Biochemist: The target is a UspA domain protein from Halobacteria: MYDSILLPTDGSENASEALSHAIEAANSYDADLHIVSVVDERVILAAAPEDKEEVREDLAAEANDAVEELTARATDAGLDVTAATPSGVPYREILSYADDEAVDLLVLGTHGRTGREKRLNLGSTTERVIKDGDRPVLVVDIS

The starting binder is a nanobody: DVQLQASGGGSVQAGGSLRLSCVASQNIRYILMMGWYRQVPGSQRERVALILRSSIYYAGSVEGRFTISRDNAKNSIYLQMNNLKPEDSAVYYCRANANRPYWGQGTQVTVSS

Structure prediction before any mutation:
């Protein structure tokens, strides 16, 4: 039984498939849905000093756009959605958010392959969240 | 952390109007999602209105009567409530979603028949 579900997203088109599963789970359990996109501080740190503020604003805009699109779909599906765009290292912020908000199910996507290999490729953030976390994870194979 | 101060509640007759205000302790330009919720004693808190950067969503029960707005210069959001009904009586809370969700204290709205 789940009361609070977290869907982290990077704004890729593959997030749409993961969202469909998150919506269905939230409806089935009458759970709240959290949608989070992390502004990756490592990308900002790697930028030239004179570019850091612009990079931060661009990443924040991308995260906000991704979350807004998914929030619209989940709200249209009748869910009460909490959206957030924290800054930090993605897997750490996902786990920290889940702890702080008492999330009890994570819905994660994978990096699927197109046409040539049929093995499941987990993204580095997904791998770290699974390995370092201690809560149920629904992994959506995105292909 | 974001601190939120809600105000503007009060008592009105059915058909009347009220405007709620919520002032944030930090620049709301960078806060993706803010909104208004309400709660009647003994019930769960329910969503009334959400405002994102460009998107606005309303509960079906208030659509067409309530308008949420955002004023970044004043670090505030507002809820204009028109054609109020007794069933709109509740404690109204604002919420801001920054790195985490943050809640304001409530402001009471009472609509008499």
């Amino acid at each position: 039984m789940y009361d609070s579900i977290l869907l982290p997203t990077d704004g890729s088109e593959n997030a749409s498939e993961a969202l469909s599963h998150a919506i269905e789970a939230a409806n089935s359990y009458d759970a709240d849905l959290h949608i989070v996109s992390v502004v990756d501080e490592r990308v900002i740190l790697a930028a030239a000093p004179e570019d850091k503020e612009e990079v931060r604003e661009d990443l924040a805009a991308e995260a906000n756009d991704a979350v807004e699109e998914l929030t619209a779909r989940a709200t249209d599906a009748g869910l009460d959605v909490t959206a957030a765009t924290p800054s930090g290292v993605p897997y750490r912020e996902i786990l920290s958010y889940a702890d702080d908000e008492a999330v009890d199910l994570l819905v994660l996507g994978t990096h699927g392959r197109t046409g040539r290999e049929k093995r499941l490729n987990l993204g580095s953030t997904t791998e770290r969240v699974i390995k370092d976390g201690d809560r149920p994870v629904l992994v959506v194979d995105i292909s | 952390d974001v601190q939120l101060q809600a105000s503007g509640g009060g008592s009105v007759q059915a058909g009347g109007s009220l405007r709620l205000s919520c002032v944030a302790s930090q620049n709301i330009r960078y806060i993706l999602m803010m909104g208004w919720y309400r709660q009647v004693p003994g019930s769960q808190r329910e969503r009334v209105a959400l405002i994102l950067r460009s998107s606005i969503y309303y509960a079906g029960s208030v659509e067409g009567r309530f308008t949420i707005s955002r004023d970044n210069a004043k670090n505030s959001i507002y809820l204009q409530m028109n054609n109020l009904k007794p069933e709109d009586s509740a404690v109204y809370y604002c919420r801001a979603n920054a790195n985490r969700p943050y809640w304001g204290q409530g402001t009471q709205v009472t609509v008499s028949s």

Numbering runs sequentially along each chain, with no antibody scheme. How does the nanobody sit?

Structural biologist: All structures and binding effects here are computed rather than measured. CDR2 lies against the target helix running from N64 to D76, while CDR1 touches that helix and a neighbouring strand. CDR3 follows the strand, around target V81 to A83, and reaches a second helix bearing E93 and D100. The binder's framework residues Y37 and R47 meet the target loop at L79 and D80.

Biochemist: What does the mutation R53->Y do in CDR2?

Structural biologist: It is predicted to be strongly deleterious. Binder R53 forms a salt bridge with target D65, which a neutral tyrosine cannot make. The variant has no reliable placement on the target, though, so the cause is uncertain.

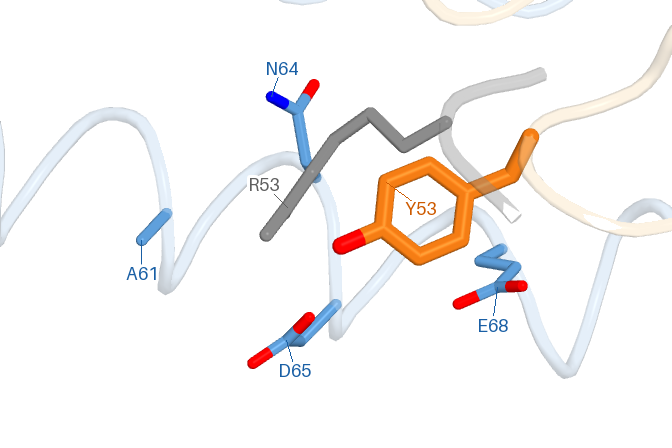
R53->Y beside target A61, N64, D65 and E68, with the old side chain gray, the new one orange and target residues blue. Only one of the repeated predictions is pictured each time, with dashes for its possible hydrogen bonds; some don't hold up in repeat predictions, and the text doesn't count them.

Biochemist: And R53->L?

Structural biologist: That also brings a large predicted loss. Leucine offers target D65 no polar partner, and its position is unresolved. Both results suggest that the starting sequence depends on this arginine, so it remains the parent sequence.

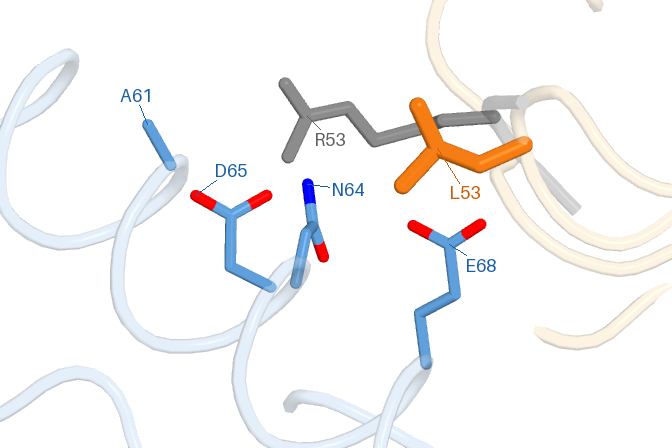
R53->L near target A61, N64, D65 and E68.

Biochemist: What about R53->Y together with S54->N and, in CDR3, N99->S?

Structural biologist: This variant is predicted to bind more weakly. Besides removing the salt bridge, it alters binder S54, which hydrogen-bonds to target E68, and N99, which rests on target P86. The new contacts cannot be assigned, nor can the blame.

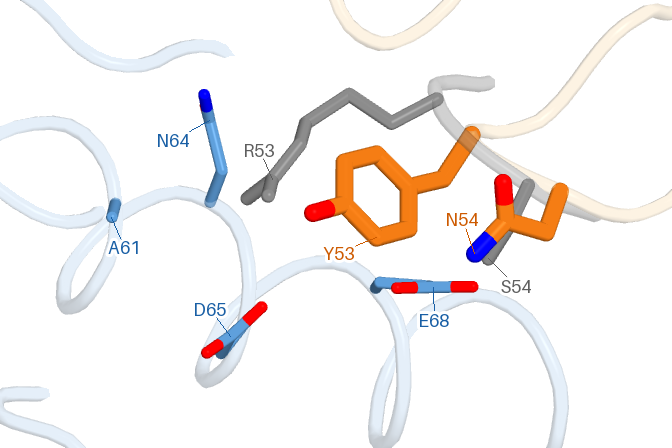
R53->Y and S54->N with target A61, N64, D65 and E68.

Biochemist: How do S55->K and Y57->N in CDR2 fare with N97->D in CDR3?

Structural biologist: The predicted effect is negative. In the parent sequence, S55 hydrogen-bonds to target E68, Y57 covers target A72 and T75, and N97 bonds to the backbone of target A83. Lysine might seem suited to a glutamate, but it gives up a short hydroxyl contact, while asparagine covers less surface than tyrosine. There is no dependable model of the complex to check either idea.

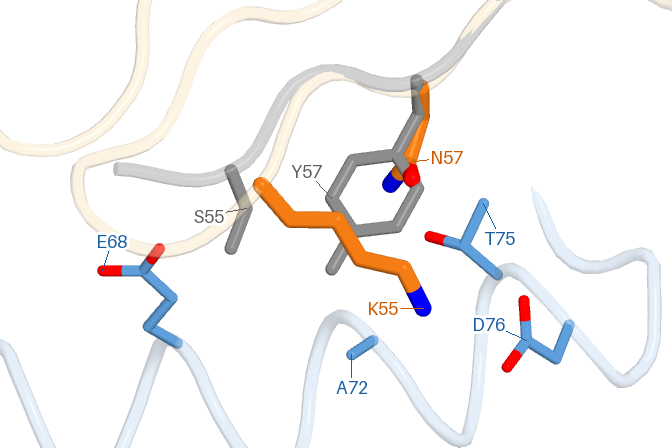
Y57->N and S55->K, laid onto the parent sequence's pose, near target E68, A72, T75 and D76.

Biochemist: And L52->M in CDR2, combined with N97->D and N99->S?

Structural biologist: This variant is predicted to bind much more tightly, and it becomes the parent sequence. Binder M52 keeps leucine's packing against target E68 and T71 and adds A72, perhaps because the longer, flexible chain follows the helix better. Binder D97 retains the contacts with target A83 and also touches T82, while S99 still meets target P86. In CDR1, Y30 now lies against target E57 and A60 and makes a backbone hydrogen bond to N64. The three mutations arrive together, so none can take the credit alone.

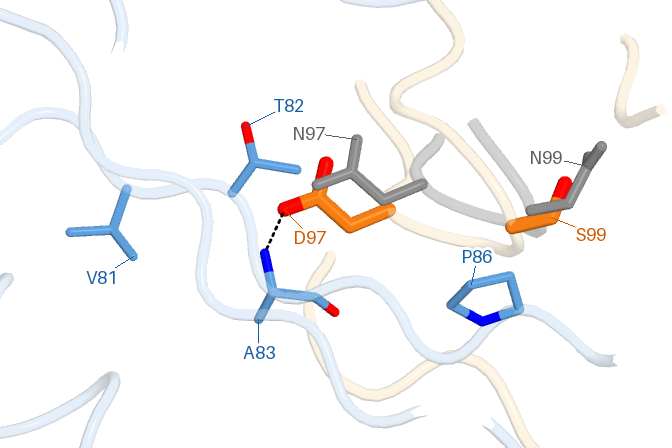
N97->D and N99->S with target V81, T82, A83 and P86.

Biochemist: From that parent sequence, what does S54->Y do?

Structural biologist: It is predicted to be very harmful. Binder S54 holds target E68 through both backbone and side chain. A bulky ring probably cannot put its hydroxyl in the same spot, although the variant's orientation is uncertain.

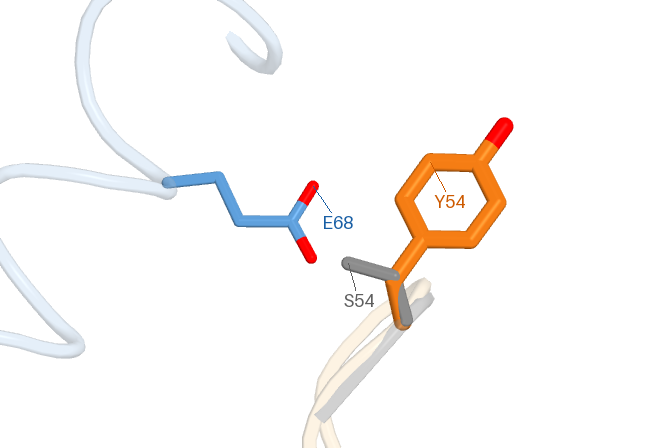
S54->Y, laid onto the parent sequence's pose, beside target E68.

Biochemist: What about A98->R in CDR3?

Structural biologist: That gives a predicted loss. Alanine and arginine both make a backbone-to-backbone hydrogen bond with target T85, so the added charge gains no partner. Elsewhere, binder M52 loses its contact with target E68, for no obvious local reason.

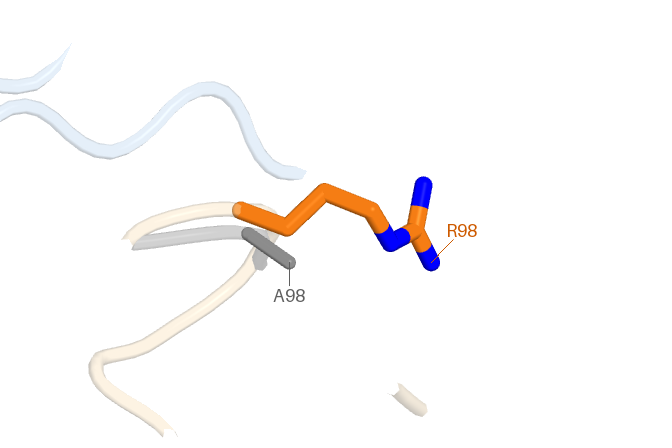
A98->R, with no target residue close enough to be drawn.

Biochemist: How does R53->Y fare in the current parent sequence?

Structural biologist: Here it is predicted to be beneficial, and it is carried forward. In this background, R53 touches target N64 and forms salt bridges with D65 and E68. Tyrosine gives up the bridges but packs against N64, hydrogen-bonds to it, and bonds to E68 through its own backbone. Binder S55 also gains a hydrogen bond to target E68. The same mutation was strongly disfavored at the start, so the three intervening changes may seat the loop in a way that accommodates the ring.

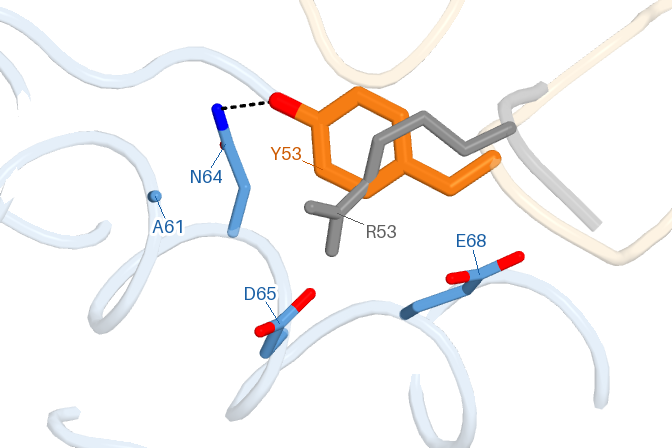
R53->Y among target A61, N64, D65 and E68.

Biochemist: What happens with S99->F?

Structural biologist: The predicted effect is strongly negative. Binder S99 sits against target P86, whereas the phenylalanine variant finds no convincing fit. Asparagine and serine both make that contact, so the ring may be too large.

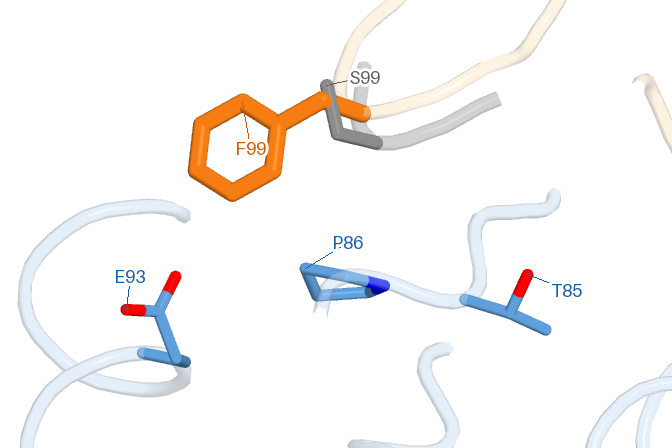
S99->F near target T85, P86 and E93.

Biochemist: Suppose CDR1 takes Y30->G and L32->F, along with Y53->R?

Structural biologist: A large loss is predicted, with no trustworthy binding geometry. Glycine removes the ring lying on target E57 and A60, phenylalanine enlarges a side chain already against target N64 and E68, and arginine undoes the favorable change at binder position 53. Any of these could contribute.

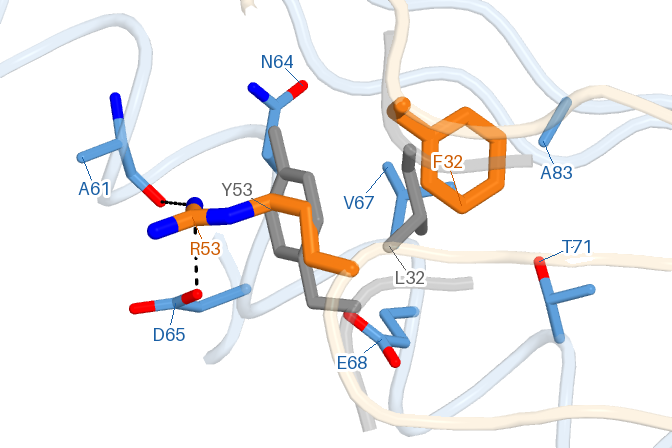
L32->F and Y53->R with surrounding target residues, including N64, D65, V67 and E68.

Biochemist: And A98->S?

Structural biologist: It is predicted to be deleterious. The backbone bond to target T85 survives, but binder S55 loses a hydrogen bond to target E68, and binder R100 loses its packing against target E101. Since serine and arginine both disturb distant contacts, alanine may help set how the nanobody sits.

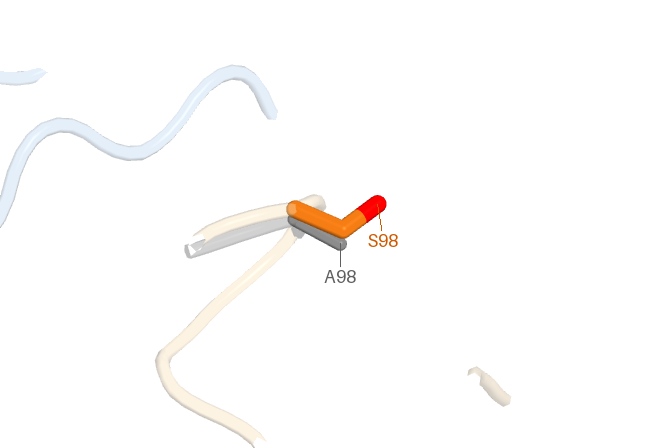
A98->S, with no target residue near enough to show.

Biochemist: What does S55->L do?

Structural biologist: The variant is predicted to bind far more weakly. Binder S55, like S54, hydrogen-bonds to target E68 through backbone and hydroxyl. Leucine's contacts are unclear, but it would plausibly put a greasy group beside a carboxylate that needs polar partners.

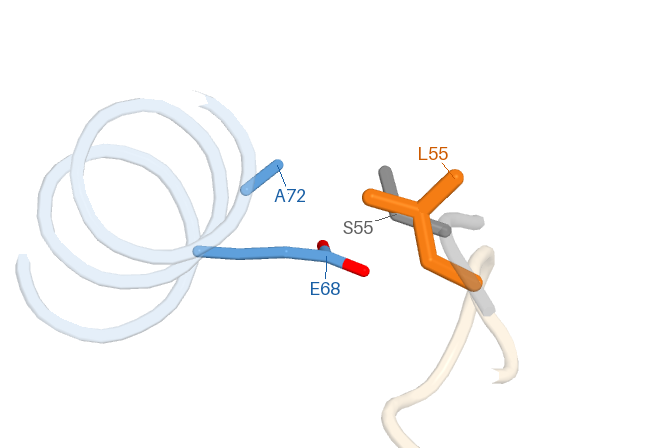
S55->L beside target E68 and A72.

Biochemist: How about M52->Y, S54->A and D97->N together?

Structural biologist: They are predicted to be very harmful, and the variant cannot be placed reliably. Tyrosine may crowd the helix where methionine fits against target E68, T71 and A72, and alanine lacks the hydroxyl that bonds to E68. Asparagine at binder position 97 did reach target A83 in the starting design, but its effect here cannot be separated.

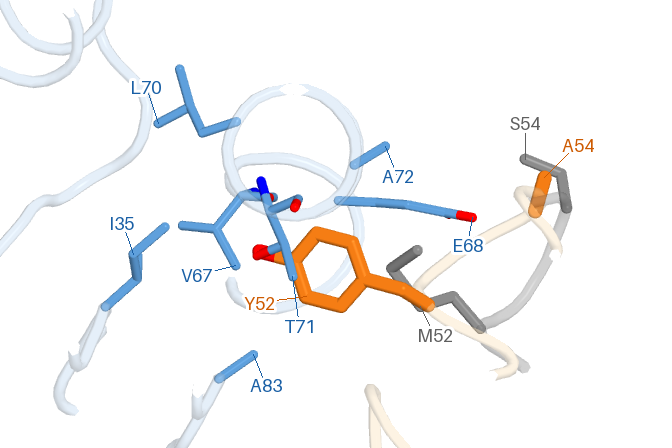
M52->Y and S54->A, laid onto the parent sequence's pose, with target residues including E68, T71 and A72.

Biochemist: What about P101->H in CDR3?

Structural biologist: That is a large predicted loss. Binder P101 nestles against target T82 and E101. Proline also restricts the backbone, so histidine could change both the packing and the loop's shape, though its own arrangement is undetermined.

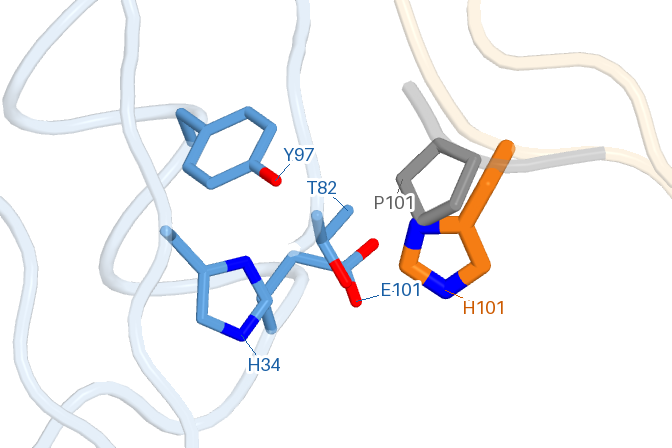
P101->H near target H34, T82, Y97 and E101.

Biochemist: And L50->D in CDR2, with D97->S and S99->I?

Structural biologist: The combination is predicted to be strongly deleterious, leaving no clear binding mode. Binder L50 only grazes target T75, but aspartate would bring another negative charge toward an acidic surface. Serine may cover target T82 and A83 less well than D97, and isoleucine adds bulk at target P86. Their individual effects are unknown.

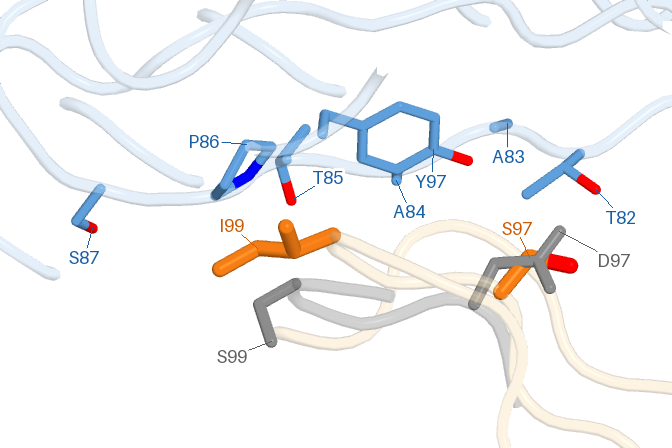
S99->I and D97->S, laid onto the parent sequence's pose, with target residues including T82, A83 and P86.

Biochemist: What comes of Y57->H, D97->W and R100->S?

Structural biologist: Much weaker binding is predicted. Binder R100 forms salt bridges with target E93 and D100 and leans on target Y97 and E101, which a short, neutral serine is unlikely to match. Tryptophan may also crowd the target strand, and histidine changes the ring on target T75. With the complex poorly defined, these remain inferences.

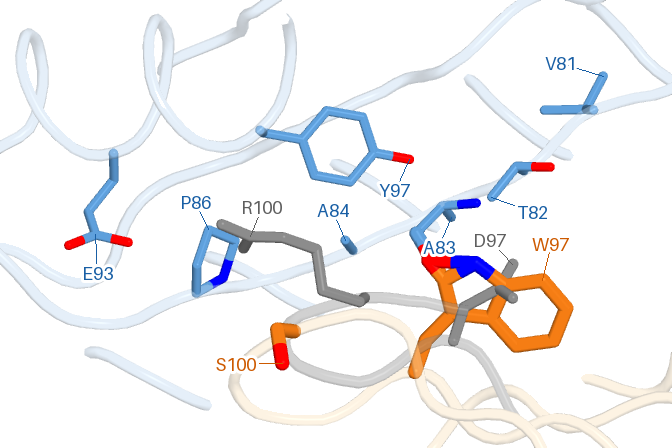
D97->W and R100->S with target residues including T82, A83, E93 and Y97.

Biochemist: How does S99->L fare?

Structural biologist: Its predicted effect is strongly negative. Serine's contact with target P86 gives way to an uncertain placement. Together with phenylalanine, this suggests that large hydrophobic side chains suit the position poorly.

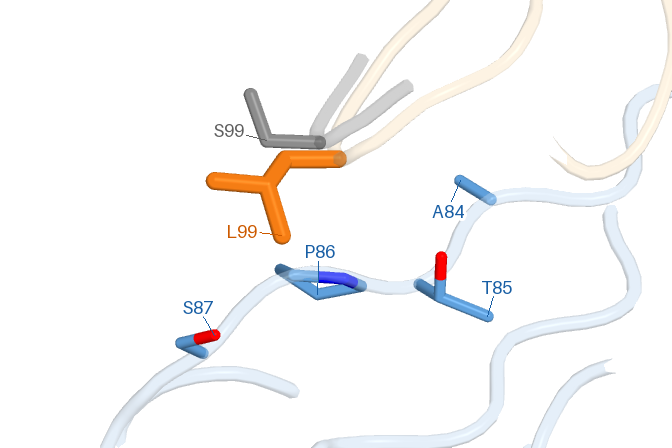
S99->L, laid onto the parent sequence's pose, near target A84, T85, P86 and S87.

Biochemist: And Y57->H by itself?

Structural biologist: It is predicted to be harmful. Histidine touches target T75 just as tyrosine does. However, binder R47 loses its hydrogen bond to the backbone of target G78, S55 loses one to target E68, and R95 loses its salt bridge with target D80. The larger ring may help hold the wider interface in register.

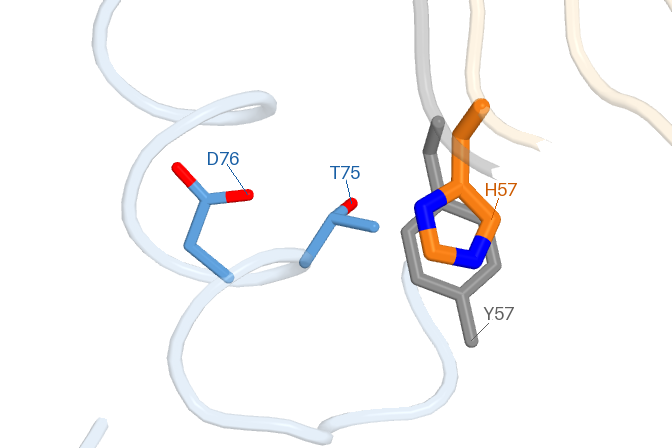
Y57->H beside target T75 and D76.

Biochemist: Which design comes out best overall?

Structural biologist: The one carrying L52->M, R53->Y, N97->D and N99->S. It is predicted to bind much more tightly than the start, and its interface is modelled with confidence. Its sequence is: DVQLQASGGGSVQAGGSLRLSCVASQNIRYILMMGWYRQVPGSQRERVALIMYSSIYYAGSVEGRFTISRDNAKNSIYLQMNNLKPEDSAVYYCRADASRPYWGQGTQVTVSS

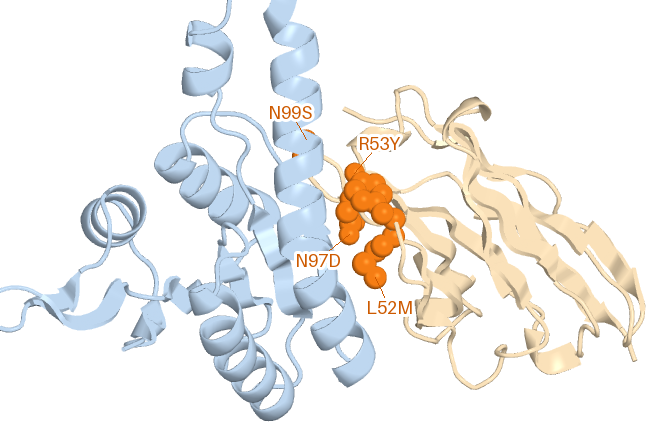
The whole final complex, with the target pale blue, the binder pale orange and side chains that differ from the start as orange spheres.

Biochemist: So what does this target want from a binder?

Structural biologist: Along the first target helix, the predictions favor small hydrogen-bonding serines at binder positions 54 and 55, both directed at target E68. Around them, binder Y30, L32, M52 and Y57 supply packing. Tyrosine at binder position 53 engages target N64, but is favored only in the background containing M52, D97 and S99.

Along the target strand and its adjoining loop, they favor compact binder residues: D97 and A98 for bonds to the target backbone, and S99 and P101 for close packing. The best design also keeps arginines facing acidic patches, with binder R95 at target D80 and binder R100 at target E93 and D100, although neither is varied alone.

The predictions argue against bulky hydrophobic side chains at binder positions 54, 55 and 99, arginine or serine in place of A98, and histidine in place of Y57 or P101. They also favor revisiting a rejected mutation once other parts of the interface have changed.